Minibinder substitutions against a thioesterase

The target was 4-hydroxybenzoyl-CoA thioesterase (thioesterase superfamily) from Alphaproteobacteria.

Target sequence: MTQRHLDGEIRDGRHHMQVRVYYEDTDFSGIVYHANYLRFMERGRTNHLRLMGAEQHALFAEAASEAPGFAFVVRSMTLDFLRPARMDDVLDVVTWPVVVKGASITLAQEVRRGEDLLVKADVRVAFISGGRAQPIPKALRDLMKADLA

Starting binder: SETASARLSEEELARLGIDPNGEAAGLLIPENGRLVERDPAETFERPFTVKLEFDPVDPDHTEVRVTRY

The two are predicted to dock like this:
């Protein structure tokens, strides 16, 4: 396989995903809507979790057994919108953990155009199973800790 | 900084750019004590920082608090 999958890749504890901007992502002036950066970042978080599950099948099966139907749900985001993206830009969405607690994880996320940082975010997610916040299963928590910078 | 809050249904969250689990077209910003949807072009000429907080209040509603710095 010689091309990147839509799900991106994990390099050095950081998930990387490319997004091309289309007119549907922009207002009439060709500038990306603020909300679409949040969507790009959400895809990044989802794909990061998907790839971890694909690479660590046994750990995720154990977590799903302990916490059926688990999800990470956003509890807060702090976003710095620094420079705009425009139609036809290729963006790099980067995601990595910066704090791992018993029932929550804080992720750092960036949206870049080459070397230019366009958007920076800190995202706190809670681990939810059965409609309630619950402790993150140890195996999954340890996996997330291994990627801490 | 200015902060405003709204109690939003799951359906309202899904339509707005503040939904952590959904799809959205705009971003809610505090203005005069209310959350209003802002045009990206109007805000991007200057750096701009926002914090969003999501507090579940019942199975169908979330209190969303937005702070603009």
């Amino acid at each position: 396989m010689t091309q990147r999958h839509l799900d991106g890749e994990i390099r050095d504890g950081r998930h990387h995903m490319q997004v091309r901007v289309y007119y549907e992502d922009t207002d009439f002036s060709g500038i990306v809507y603020h909300a679409n950066y949040l969507r790009f970042m959400e895809r990044g978080r989802t794909n990061h979790l998907r790839l971890m599950g694909a690479e660590q099948h046994a750990l995720f099966a154990e977590a799903a057994s302990e916490a059926p139907g688990f999800a990470f749900v956003v509890r807060s985001m702090t976003l710095d919108f620094l420079r705009p993206a425009r139609m036809d830009d290729v963006l790099d969405v980067v995601t990595w953990p910066v704090v791992v607690k018993g029932a929550s994880i804080t992720l750092a996320q960036e949206v870049r155009r080459g070397e230019d940082l366009l958007v920076k975010a800190d995202v706190r997610v809670a681990f939810i199973s059965g409609g309630r916040a619950q402790p993150i299963p140890k195996a999954l928590r340890d996996l997330m800790k291994a990627d801490l910078a | 900084s200015e902060t405003a809050s709204a109690r939003l249904s799951e359906e309202e969250l899904a339509r707005l750019g503040i939904d952590p689990n959904g799809e959205a077209a705009g971003l809610l910003i505090p203005e005069n004590g209310r959350l209003v949807e802002r045009d990206p072009a109007e805000t991007f000429e200057r750096p701009f920082t926002v914090k969003l907080e999501f507090d579940p209040v019942d199975p169908d509603h979330t209190e969303v608090r937005v702070t603009r710095y």

All structures and binding changes were computed, and none was measured in the lab.

1. The binder carrying P20→T + A24→L was predicted to match the parent, the starting design. Binder A24 had only grazed target N36, whereas leucine packed against target L38 and M77. Binder T20 brushed target V73, and binder L27 left target F81. The new hydrophobic contact brought no net gain, and the parent was kept.

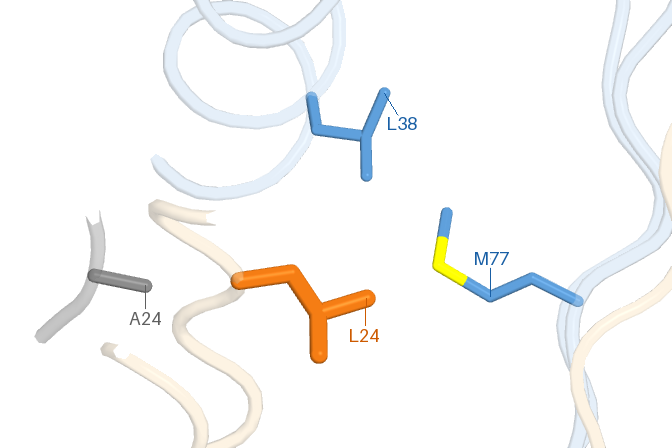
A24→L beside target L38 and M77, with the old binder laid onto the new pose, the old side chain gray, the new one orange and target residues blue. Each close-up shows one of several predicted models, with close polar atoms joined by dashes; some don't hold up in repeat predictions, and the text doesn't count them.

2. R46→L + F48→G + P56→Y was predicted to weaken binding. Glycine kept the backbone hydrogen bond to target F81 but gave up phenylalanine's packing on target H34 and F81. The pose shifted, with binder L46 settling on target F81, R83 and P84 and binder Y56 reaching target V73. Glycine favors strands poorly and may have contributed, though no mutant isolated it.

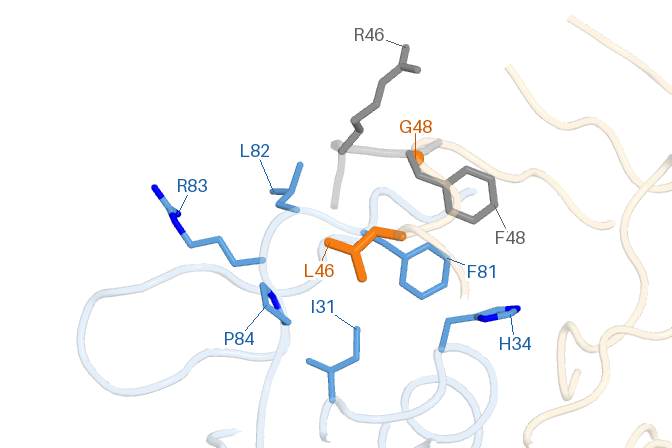
F48→G and R46→L with target H34, F81, R83 and P84.

3. Modelled binding under A24→P + G26→N was preserved. Proline rested on target Y33 and N36, while asparagine made only glancing contact with target Y33 and A35. This binder loop appeared tolerant, but the mutant was not carried forward.

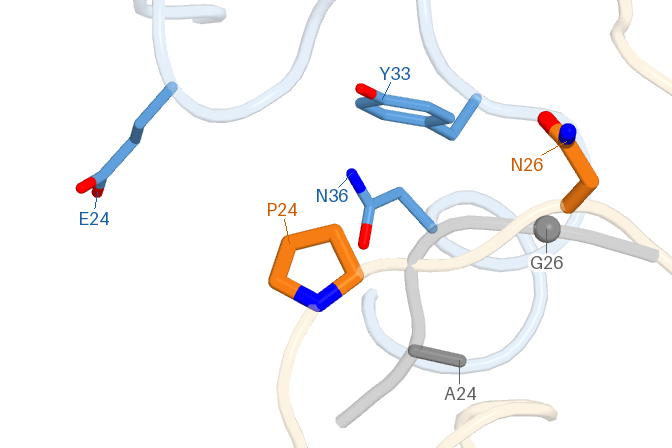
A24→P and G26→N near target Y33 and N36, with the old binder laid onto the new pose.

4. The mutant with A24→M + P40→L + L52→G fell far short of the parent in predicted binding. No reliable pose emerged, so its contacts could not be read. In the parent, binder P40 lay against target Y33, and binder L52 formed a backbone hydrogen bond with target M77. A flexible glycine could have loosened that strand pairing, but the other substitutions could not be excluded.

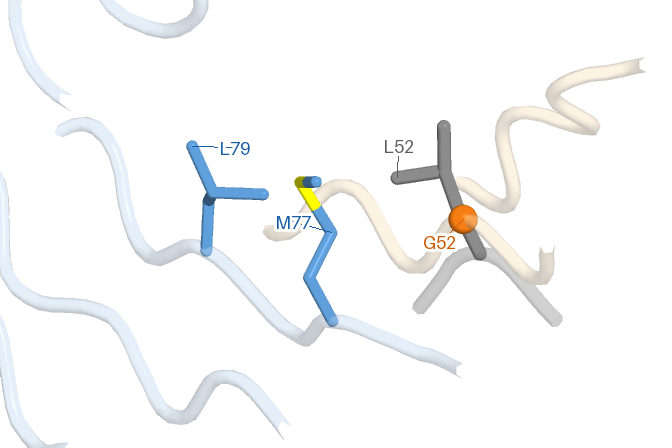
L52→G with target M77 and L79.

5. In the computational screen, A24→K + F44→M + F54→Y greatly weakened binding. Binder F44 had nestled among target H34, F81, R83 and P84; methionine reached only target I31, and the pose moved. Binder K24 found no lasting partner. Tyrosine retained the contacts of binder F54 with target V74 and R75, so any cost of its hydroxyl was not evident from them.

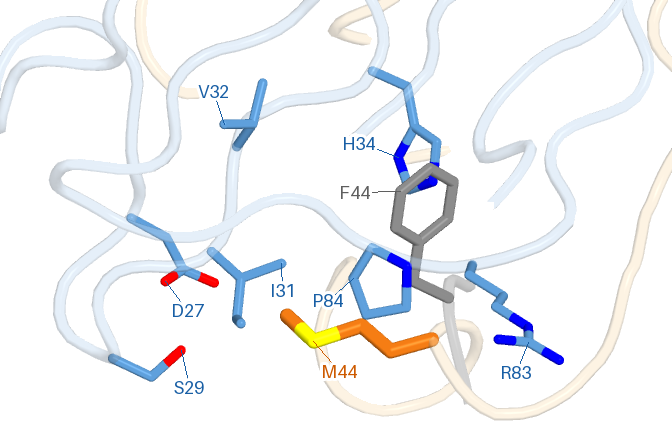
F44→M with target I31, H34, R83 and P84.

6. Predicted binding under L52→I + P56→W was unchanged. Isoleucine, well suited to strands, kept the backbone bond to target M77 and added packing on target L79. Tryptophan exchanged proline's contact with target R75 for one with target V73. The parent was retained.

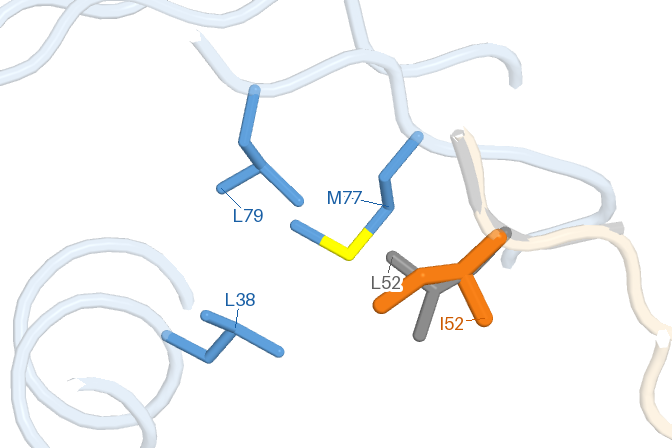
L52→I with target L38, M77 and L79.

7. The binder carrying P47→M + F48→P underperformed the parent in predicted binding. Position 47 left target L82 for target H34 and F81, the surface that binder F48 had covered. Proline kept a backbone bond to target F81, but it has no amide hydrogen to donate and may have strained the strand. Binder V50 also lost its packing on target L79.

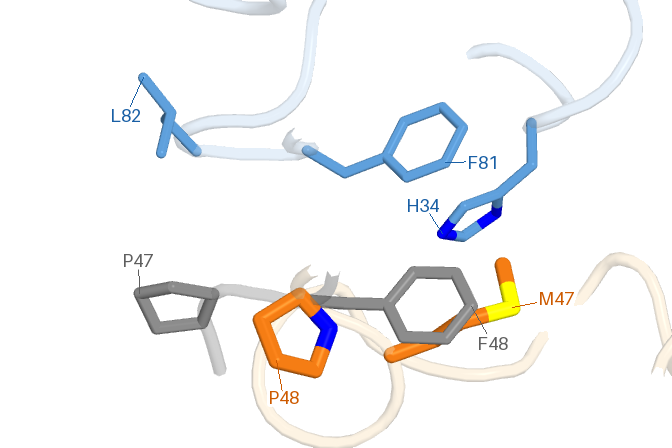
F48→P and P47→M with target H34, F81 and L82.

8. P47→W + T49→Y + F54→Y was predicted to weaken binding severely. The complex could not be modelled with confidence. The substitutions removed the threonine that had hydrogen-bonded to target D80 and added bulk along the pairing strand. F54→Y had also appeared in mutant 5, which made it suspect without establishing it as the cause.

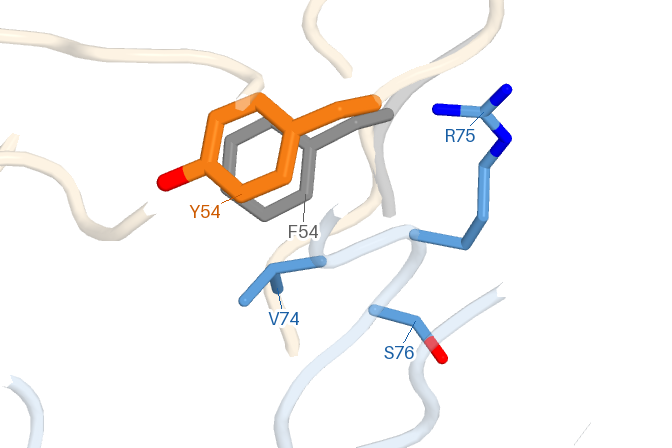
F54→Y with target V74, R75 and S76.

9. Computed binding under A25→I + P47→W was impaired. Tryptophan spread over target D80, F81 and L82, where proline had touched only L82, and isoleucine leaned on target R39. However, binder E23 came close to the like-charged target E42, and binder F54 lost its packing on target R75. Repulsion, or the loss of proline's rigidity, may have outweighed the added contact.

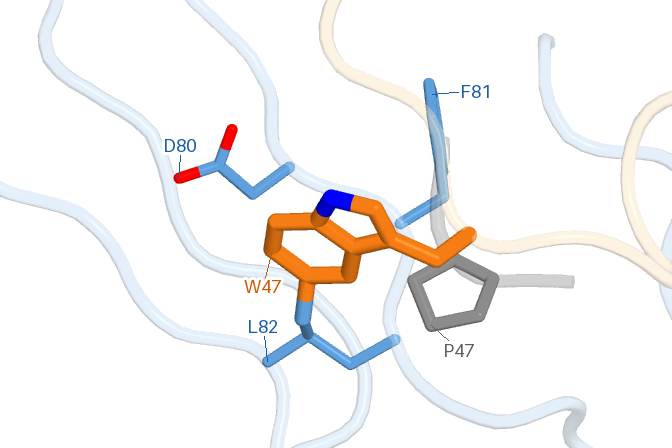
P47→W with target D80, F81 and L82.

10. The mutant with F44→R + F48→Q was predicted to bind about as well as the parent. Both aromatic rings were removed from target H34 and F81, although glutamine maintained the backbone bond to F81. Arginine formed a salt bridge with target D27 and lay against target I31, possibly compensating. Neither phenylalanine seemed indispensable, but the parent stayed in place.

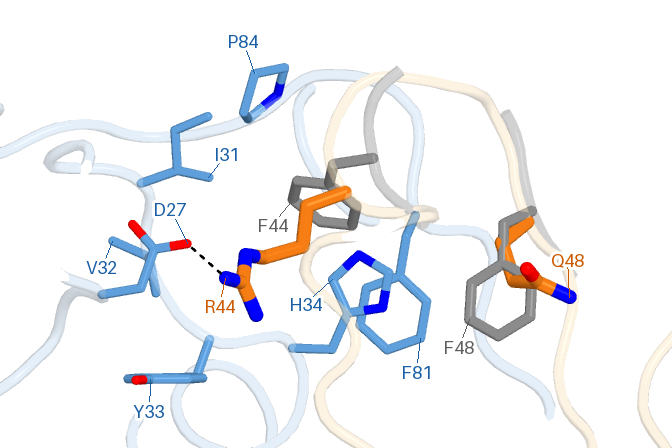
F44→R and F48→Q with target D27, I31, H34 and F81.

11. A24→S + F44→L + P56→Y was predicted to leave binding unchanged. Leucine only skimmed target H34, and serine made no persistent contact. Tyrosine packed against target V73 and V74 and hydrogen-bonded to the V74 backbone. The result suggested that losing the F44 ring did not alone explain mutant 5. These substitutions were not kept.

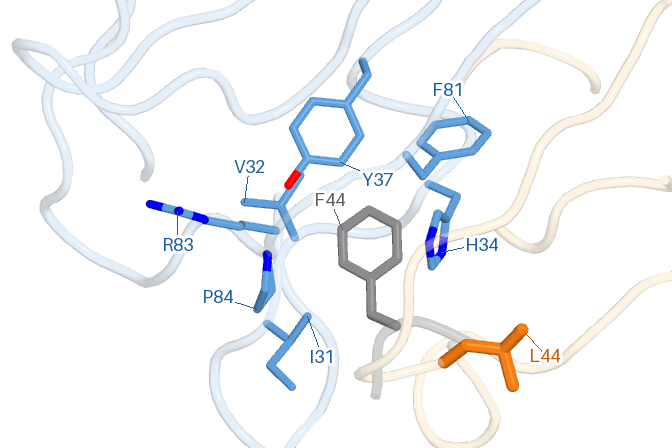
F44→L with target H34, F81, R83 and P84.

12. Modelled binding under G17→I + P47→F + F48→W was reduced. Binder I17 remained peripheral, near target A35 and R39, and binder F47 met target L82 as proline had. Tryptophan held on to target F81 but lost target H34, while binder V50 came off target L79. The larger rings may have fitted this end of the strand poorly.

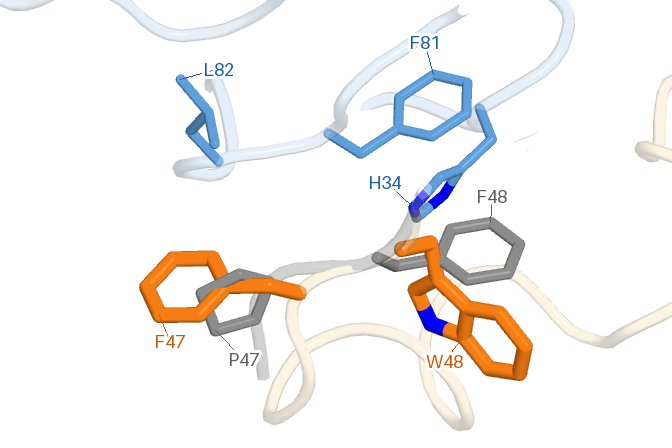
F48→W and P47→F with target H34, F81 and L82.

13. The binder carrying E23→P + D39→E + P40→E equalled the parent in predicted binding. Binder D39 had sat near the like-charged target D27. That approach disappeared, but so did the packing of binder P40 on target Y33, which both glutamates merely brushed. Position 23 stayed clear of the target. The effects may have cancelled, and the parent was kept.

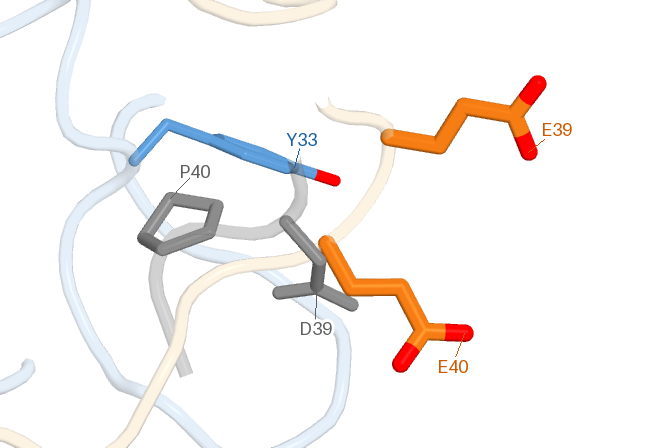
P40→E and D39→E near target Y33, with the old binder laid onto the new pose.

14. In the computational screen, P20→D + A24→E + P47→A left binding about the same. The new acids made only marginal contact, aspartate with target R39 and glutamate with target Y33. Alanine still packed on target L82, suggesting that a small side chain sufficed at 47 and proline's rigidity was not essential. The starting design remained the parent.

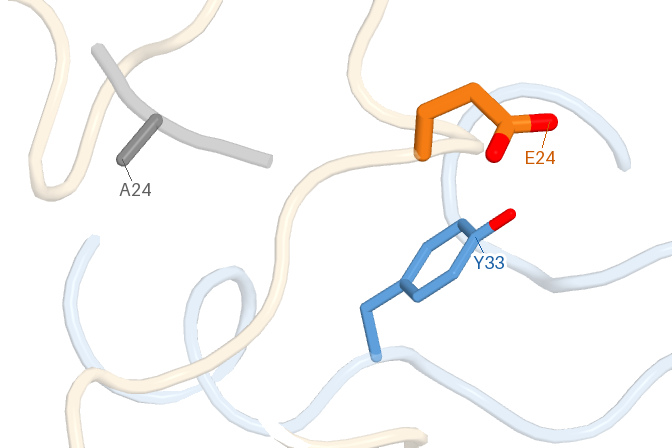
A24→E near target Y33, with the old binder laid onto the new pose.

15. Predicted binding under V50→M + L52→Y was improved. Both positions kept their backbone bonds, to target L79 and M77 respectively. Methionine packed on target F81, where valine had used L79. Tyrosine covered target L38, M77 and L79, a hydrophobic patch on which leucine had not packed. The pose shifted, bringing binder P20 onto target V73 and V74 and letting binder N21 hydrogen-bond to target E42. Fuller coverage of the patch probably helped, although the two substitutions were not separated. This mutant became the parent.

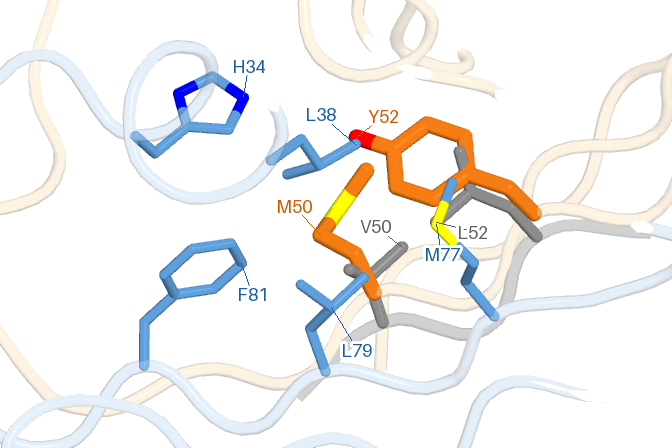
L52→Y and V50→M with target L38, M77, L79 and F81.

16. The mutant with G26→K + L27→V + F44→Q fared far worse than the new parent in predicted binding. Binder G26 had made a backbone hydrogen bond to target H34, and binder F44 had packed on the same histidine; neither replacement held a stable contact. Valine still met target A35, but the new contacts of binder P20 and N21 vanished. Losing both holds on H34 together may have been costly, since earlier mutants had tolerated a change at either position.

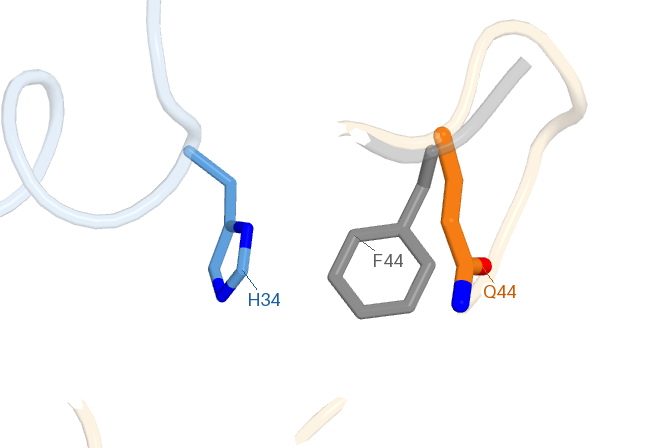
F44→Q near target H34.

17. E23→Q + L27→T + R38→M was predicted to strengthen binding. Binder E23 had pressed against target R39 and the like-charged E42, whereas neutral glutamine only grazed target L38 and E42. Binder R38 had lacked a steady partner, but methionine packed on target H34. Threonine loosened the contact with target A35. Elsewhere, binder T43 gained a hydrogen bond to target S29, and binder N21 lost its bond to target E42. Relieved repulsion and added packing were both plausible causes. All three substitutions were kept.

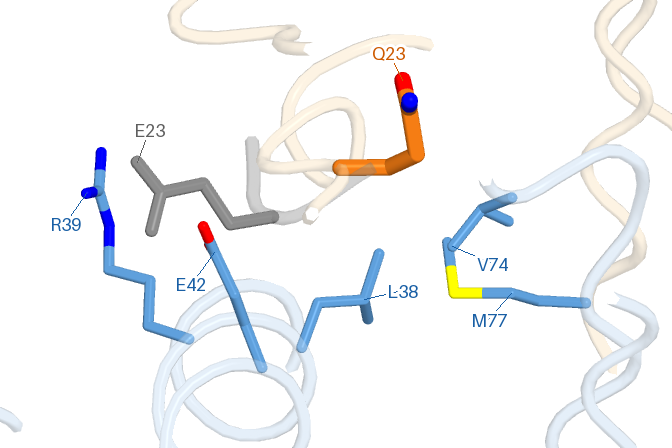
E23→Q with target L38, R39 and E42.

The best design overall was mutant 17, which carried E23→Q + L27→T + R38→M + V50→M + L52→Y. It had a confidently modelled interface and was predicted to bind far better than the starting design.

Final binder: SETASARLSEEELARLGIDPNGQAAGTLIPENGRLVEMDPAETFERPFTMKYEFDPVDPDHTEVRVTRY

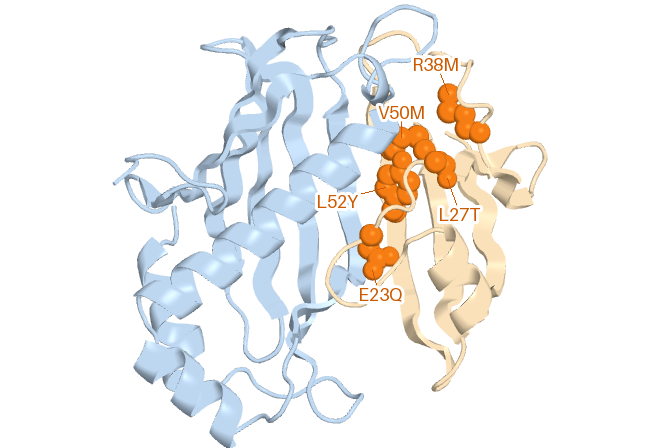
The whole final complex, with the target pale blue, the binder pale orange and side chains that differ from the start as orange spheres.

The predictions favored a binder strand paired along the target's exposed strand, with backbone bonds from binder positions 48, 50, 52 and 54 to target F81, L79, M77 and R75. Along it, they favored methionine at 50 against target F81 together with tyrosine at 52 over target L38 and L79. The best design also kept phenylalanine at 48 and 54, threonine at 49 for a hydrogen bond to target D80, and a compact residue at 47 against target L82.

Target H34 formed a second center, met by the backbone of binder G26 and the nonpolar side chains of binder M38, F44 and F48. Nearby, the small polar binder T43 hydrogen-bonded to target D27 and S29. Binder positions 24 and 56 accepted varied side chains without a predicted gain.

The predictions disfavored glycine or proline at binder 48, glycine at 52, large residues at 47, tyrosine at 54, an acid beside target E42, and the joint loss of binder G26 and F44. Each of these lessons came from combined substitutions and so remained an inference.